Designing a minibinder against a Haladaptatus DUF7718 protein

A tryptophan on one of the target's helices marked this binding site, with acidic residues along the same helix and an aromatic loop and a strand nearby. The target was a DUF7718 domain-containing protein from Haladaptatus, possibly just one domain of it, and the binder was an 89-residue helical miniprotein.

Target sequence: MAGPQNFEDNLGTWRGRTYLMAVRGTPDYFDPDDFSVNVYYKDAATESSIDIARVDTSHGYTHMDRLFRDPKDKKPVDWDIWEAIDHFEEYWPRYAKQFEKSWG

Starting binder: SAEEKYDYLIELLERGRKDEAFRYIESLSPDEARYVAQRLFERYVFPEEGDEEARRAQERLQAALGLSPDELRRFILRLISTAMRVAKR

The two are predicted to dock like this:
């Protein structure tokens, strides 16, 4: 029955951009061995997804990345998937604002 | 049963008793909290296509809580997060 499960949530709009949260869990997102929670927007001109922040387990530990910063700056966090979801549901505007400032 | 506790949670929400709903989730056993989280997700976050019972349930909570569809979804995700925290105790 199991394959990776995922869903997306519309976080909201800030300064004309709609931000989304993509959630993936393996084998599922209720009790995952591995997960990622990725905040992004779609650039209307290119139709490309632009990632701004992510929590995932890809390097053997759970870390939070701000993708507009140095990729080596991975902050360890002690969050499970639902804590990561809750964090971005509440605080996604902070990351959007930080991204906008860094990008110019 | 877990199902009866899920029904009671929904009753609290339909009465607008948000804080009590969170506290009630905190009182559940790990297995009950996991069941509640899964039922909330299947009914309010990602229901099967064409599920009319889910649509009606969503509309009832929207009305009872004074929330838009997006606001309800976000609120339910917070309930699920709380339940999954309990489930992992």

Every structure and every shift in binding described here was computed, and none was measured. A script chose the changes, all in the binder, and each mutant was built on the running best and compared with it.

1. R73T+I80L altered helix 5, where R73 formed a salt bridge with target D9 and I80 rested on the target's tryptophan, W82. Predicted affinity was essentially unaltered, so the starting design remained the running best. T73 only grazed D9, L80 still met W82, and binder D70 gained a hydrogen bond to target N10. The salt bridge seemed dispensable in this combination.

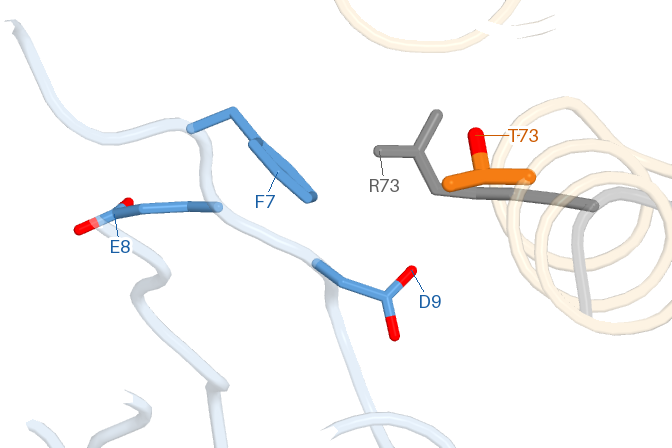
R73T beside target F7, E8 and D9, with the old side chain gray, the new one orange and target residues blue. Here and below, any dashes link polar atoms that lie close in one sampled model; the discussion ignores those that don't recur across predictions.

2. F41M replaced a helix 3 ring nestled among target F7, Y29, F30 and W82. The change was expected to weaken the complex and was dropped. M41 reached Y29 and W82 but lost F7 and F30. A flexible chain probably filled this aromatic pocket less well than a flat ring.

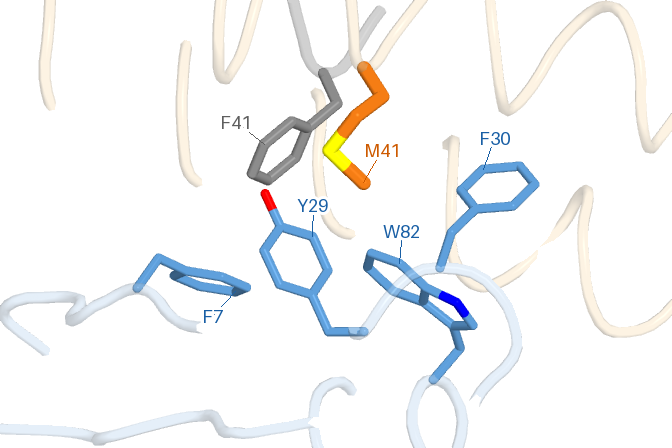
F41M among target F7, Y29, F30 and W82.

3. R34E+F41L changed the same ring, along with an arginine that brushed target D31. Owing to the pair, the modelled complex weakened, and neither was kept. The binder could not be placed reliably. Losing the ring or putting an acid near D31 could each have been responsible.

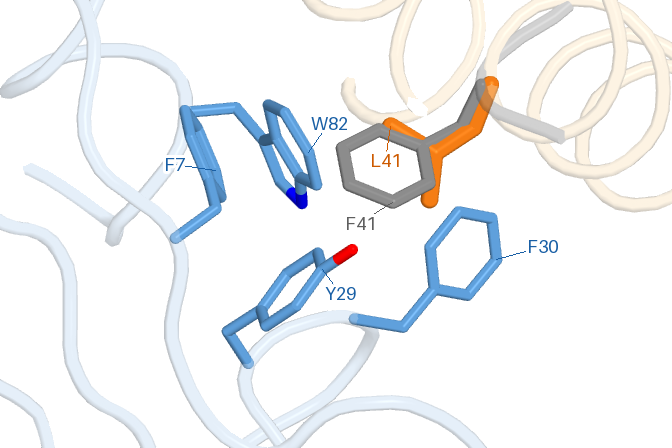
F41L with target F7, Y29, F30 and W82.

4. S81A removed a helix 5 hydroxyl. The serine lay against target W82 and D86 and hydrogen-bonded to the W82 backbone. The computed guess was that binding stayed about the same, so the serine remained. A81 touched D86 but lost W82, suggesting that the hydrogen bond had been worth little overall.

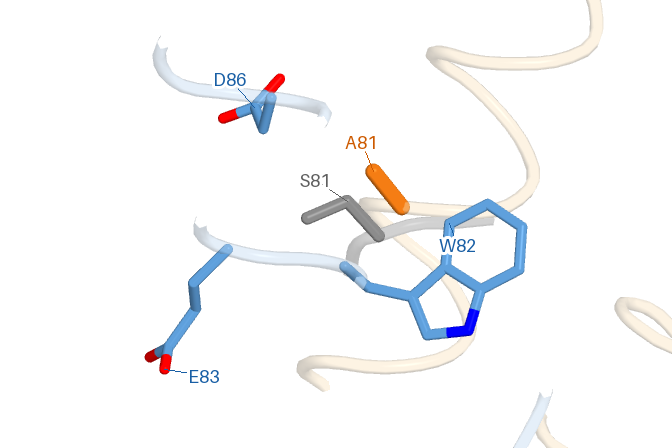
S81A near target W82, E83 and D86.

5. R34D+A37E put acids into helix 3, where R34 skimmed target D31 and A37 skimmed target F30. Put simply, this mutant was predicted to stick far less tightly, and it was discarded. No dependable bound arrangement emerged. Repulsion from D31 and crowding at F30 were both plausible causes.

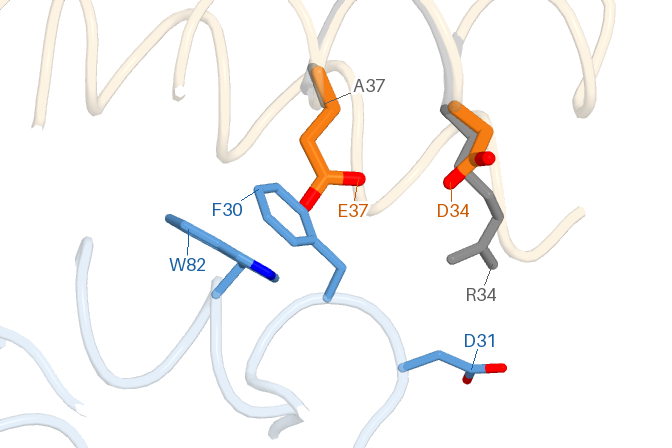
R34D+A37E laid onto the earlier design's pose, by target F30, D31 and W82.

6. Q38E exchanged an amide for an acid in a helix 3 side chain lying against target F30. Predicted affinity improved, and this became the running best. E38 still lay against F30, while binder R73, R74 and L77 each lost a contact, so the contacts did not explain the gain.

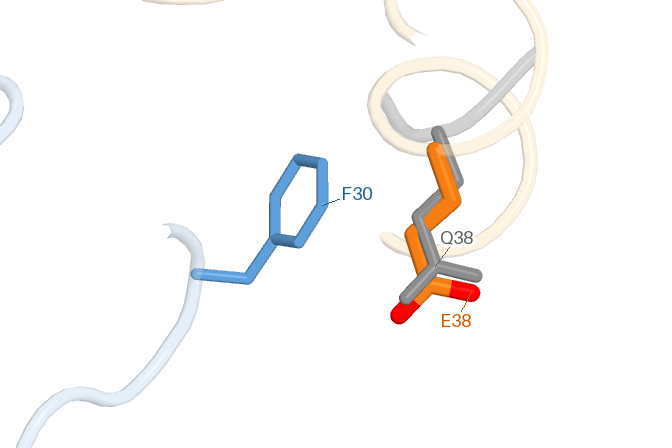
Q38E next to target F30.

7. E38D shortened that same side chain beside target F30 by one carbon. It was expected to weaken the complex greatly, so E38 stayed. The binder's position became uncertain. With the charge unchanged, the likely cause was shorter reach or aspartate's poorer fit in a helix.

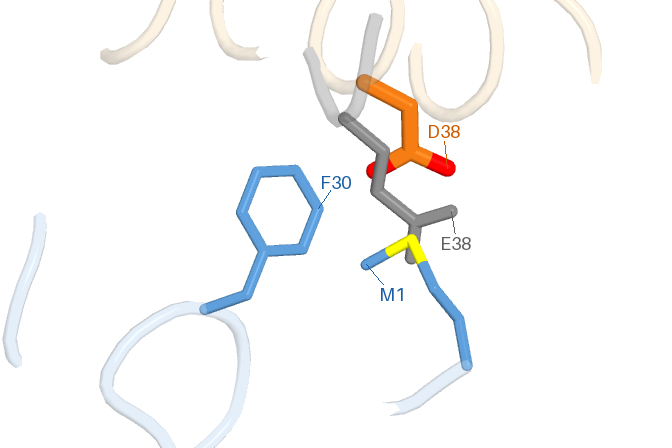
E38D with target M1 and F30.

8. F41Y added a hydroxyl to the ring in the target's pocket of F7, Y29, F30 and W82. With it, the computed complex weakened, and F41 was retained. The binder shifted, leaving Y41 against only Y29 and F30, and binder M84 lost target F30. The pocket apparently had trouble accommodating the polar tip.

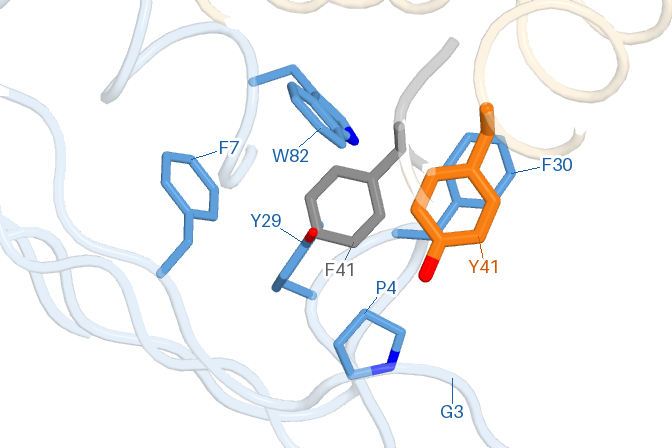
F41Y amid target G3, P4, F7, Y29, F30 and W82.

9. F46Q+R73Q changed a loop phenylalanine that lightly touched target Q5, N6 and Y29, and an arginine that now hydrogen-bonded to the backbone of target E8. The prediction was stronger binding, and both changes joined the running best. Q46 hydrogen-bonded to the N6 backbone, while Q73 kept the E8 bond and added one to target D9. Amides plausibly suited the strand's exposed polar groups, though neither change could be credited alone.

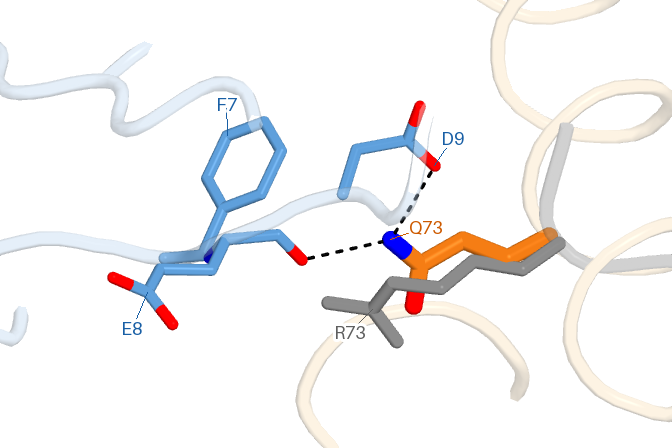
R73Q alongside target F7, E8 and D9.

10. F41I+D70G replaced the ring, then touching target F7, Y29 and F30, and a helix 5 aspartate hydrogen-bonded to target N10. In short, the mutant was modelled as sticking less tightly and was set aside. I41 lost F7, and G70 made no lasting contact. Either loss could have mattered, as could glycine's tendency to loosen a helix.

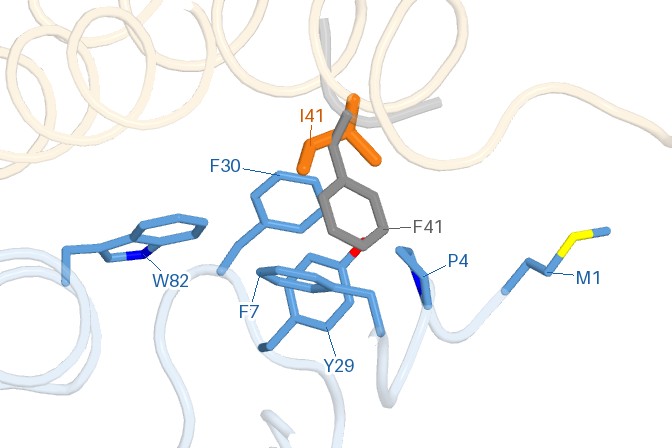
F41I with target F7, Y29, F30 and W82.

11. A37Y put a large ring where alanine had just reached target F30. Predicted affinity was severely compromised, and A37 stayed. No reliable binding position was found. There was probably too little room for tyrosine so close to F30.

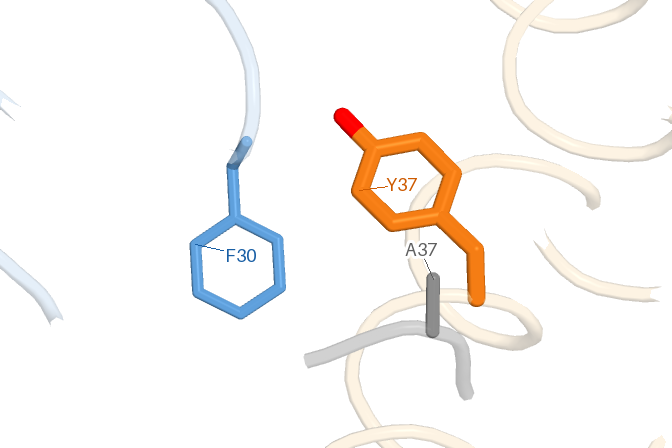
A37Y beside target F30.

12. S81A came up again, in a running best whose serine now made only glancing contact with target W82 and D86. It was expected to strengthen the complex and was carried forward. A81 settled against both, and binder F41, R74 and R78 gained contacts with target W82, L11 and D86, respectively. A small, helix-friendly methyl group may have allowed a closer fit. Unlike in mutant 4, the serine had no hydrogen bond to the target to give up, which might explain the difference.

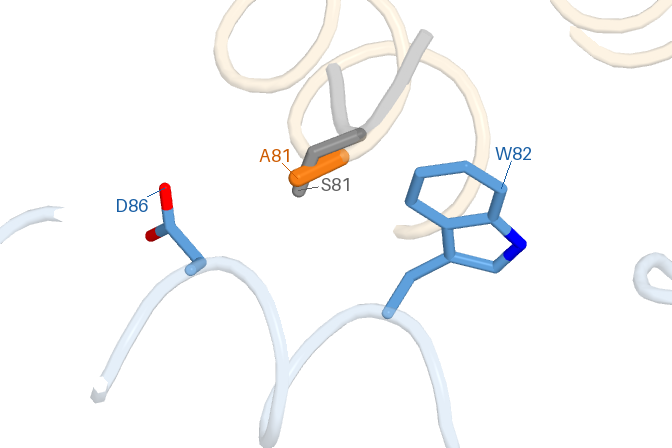
S81A against target W82 and D86.

13. L77F enlarged a helix 5 leucine seated against target F7, D9 and W82. As a result, the modelled complex weakened sharply, and leucine was kept. F77 held F7 and W82 and traded D9 for target I85 and E89, while binder R34, V45 and Q46 lost their contacts with target F30, F7 and N6. The bulkier ring may have levered other parts of the interface apart.

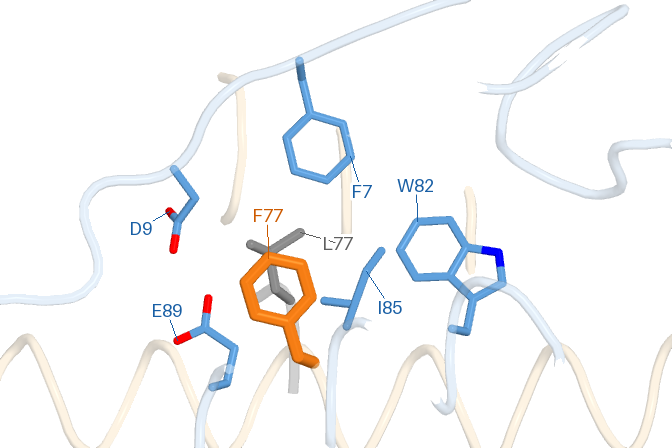
L77F among target F7, D9, W82, I85 and E89.

14. I76A trimmed a helix 5 residue with no persistent target contact. The computed guess was unchanged binding, and the running best stood. A76 made no steady contact either, which probably explained the indifference.

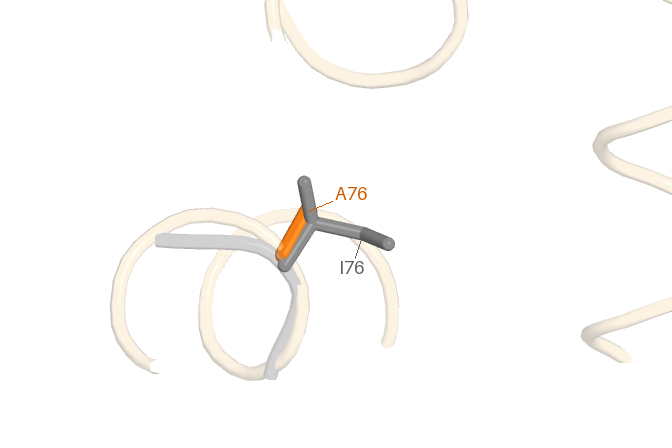
I76A, with no target residue close enough to draw.

15. E59A removed a helix 4 charge that did not engage the target. Put simply, the binder was predicted to stick much as before, and the change was not adopted. Alanine was likewise out of contact.

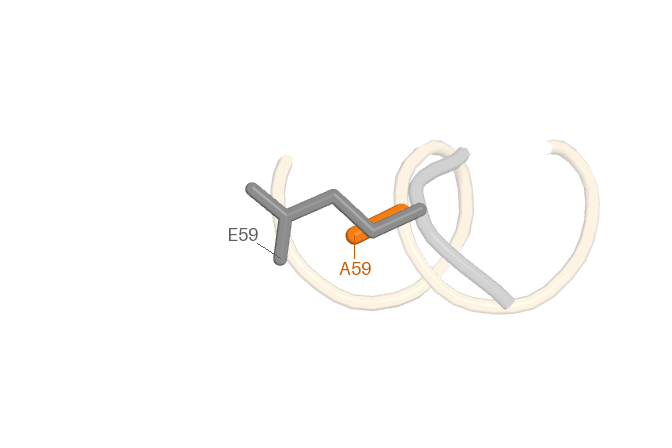
E59A, with no target residue nearby to show.

16. A37E+I80L changed the alanine at the edge of target F30 and the isoleucine on target W82. Predicted affinity fell steeply, and the pair was dropped. The binder had no trustworthy placement. Since I80L had been tolerated in mutant 1, suspicion fell on A37E, consistent with the other enlargements at 37, although it was never tested alone.

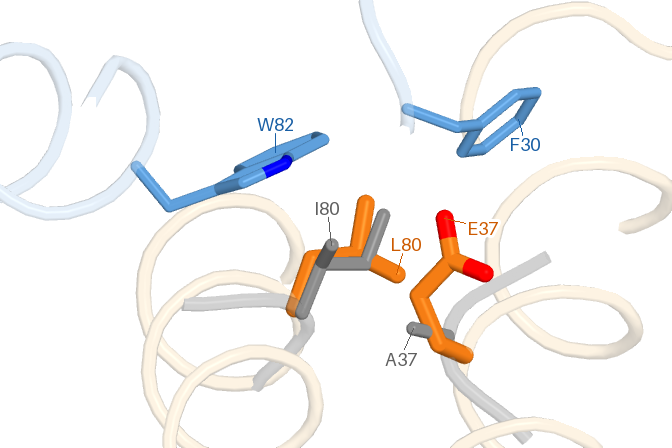
A37E+I80L with target F30 and W82.

17. E26D shortened a helix 2 acid that had no regular contact with the target. It was expected to leave the complex about the same and was not kept. D26 also stayed clear, so the interface presumably felt little difference.

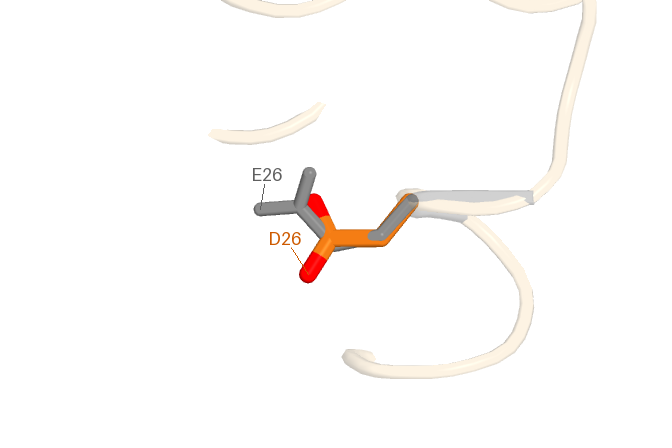
E26D, with no target residue in drawing range.

18. E38W+Q46M replaced the glutamate on target F30 and the glutamine bonded to the backbone of target N6. With both changes, the modelled complex held about as before, and the running best stayed. W38 still covered F30, while M46 exchanged the hydrogen bond for contact with target F7 and Y29. New hydrophobic contact may have offset the lost bond, but the two effects could not be separated.

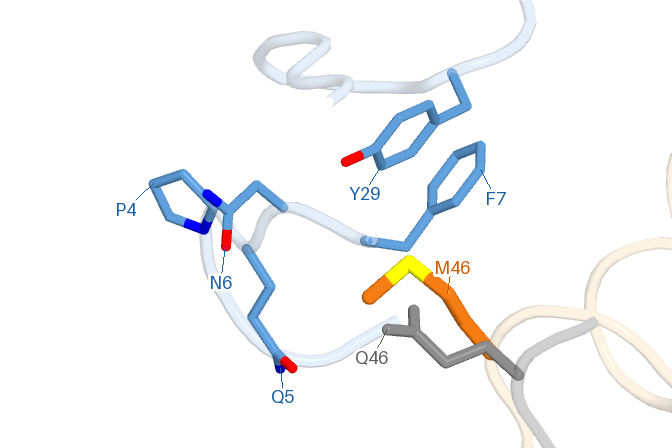
Q46M near target P4, Q5, N6, F7 and Y29.

19. D19E lengthened a helix 2 acid that made no steady target contact. The prediction was little change in binding, so D19 remained. E19 did not engage the target either, and binder R34 lost its contact with target F30 at no evident cost.

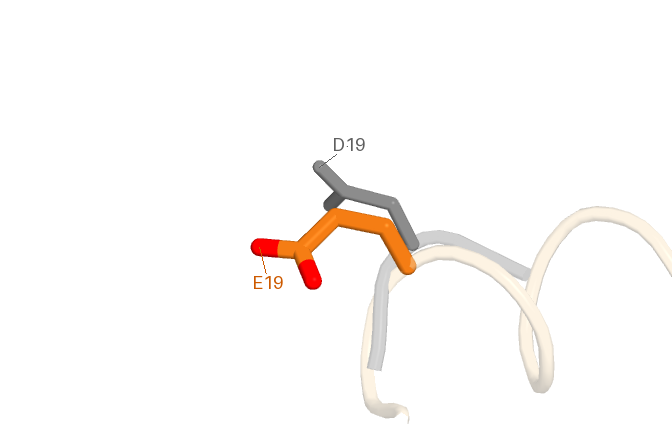
D19E, with no target residue near enough to appear.

The overall best was mutant 12, carrying Q38E+F46Q+R73Q+S81A. It was predicted to bind far better than the starting design, with a confidently modelled interface.

Final binder: SAEEKYDYLIELLERGRKDEAFRYIESLSPDEARYVAERLFERYVQPEEGDEEARRAQERLQAALGLSPDELQRFILRLIATAMRVAKR

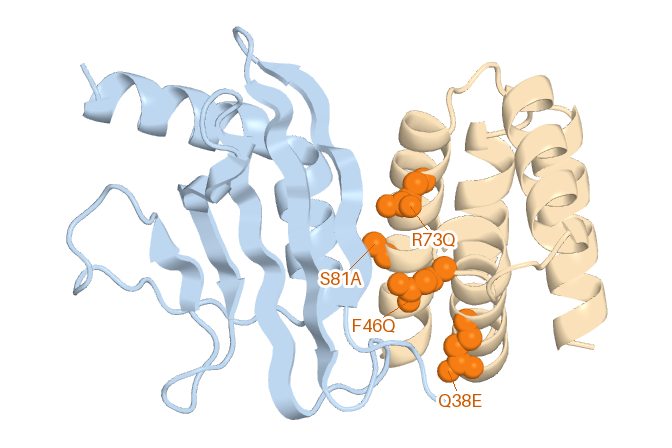
The whole final complex, with the target pale blue, the binder pale orange and side chains that differ from the start as orange spheres.

For this target, the predictions favored a closely fitted hydrophobic center over its F7, Y29, F30 and W82. Phenylalanine at binder position 41 and leucine at 77 did best there, supported by I80 and M84, with alanine at 81 once the other changes were in place. Beside target F30, they favored alanine at 37 and a longer side chain at 38, where glutamate beat both glutamine and aspartate.

Around that center, the favored design was polar. Binder Q46, D70, Q73 and R74 hydrogen-bonded along the target strand from N6 to N10, though the role of 46 appeared flexible. Binder R78 paired with target D86 and E90, and binder K88 with target D80, but neither position was varied. The predictions argued against enlarging 37 or 77, shortening 38 or replacing F41, and showed nothing gained from the changes outside the interface.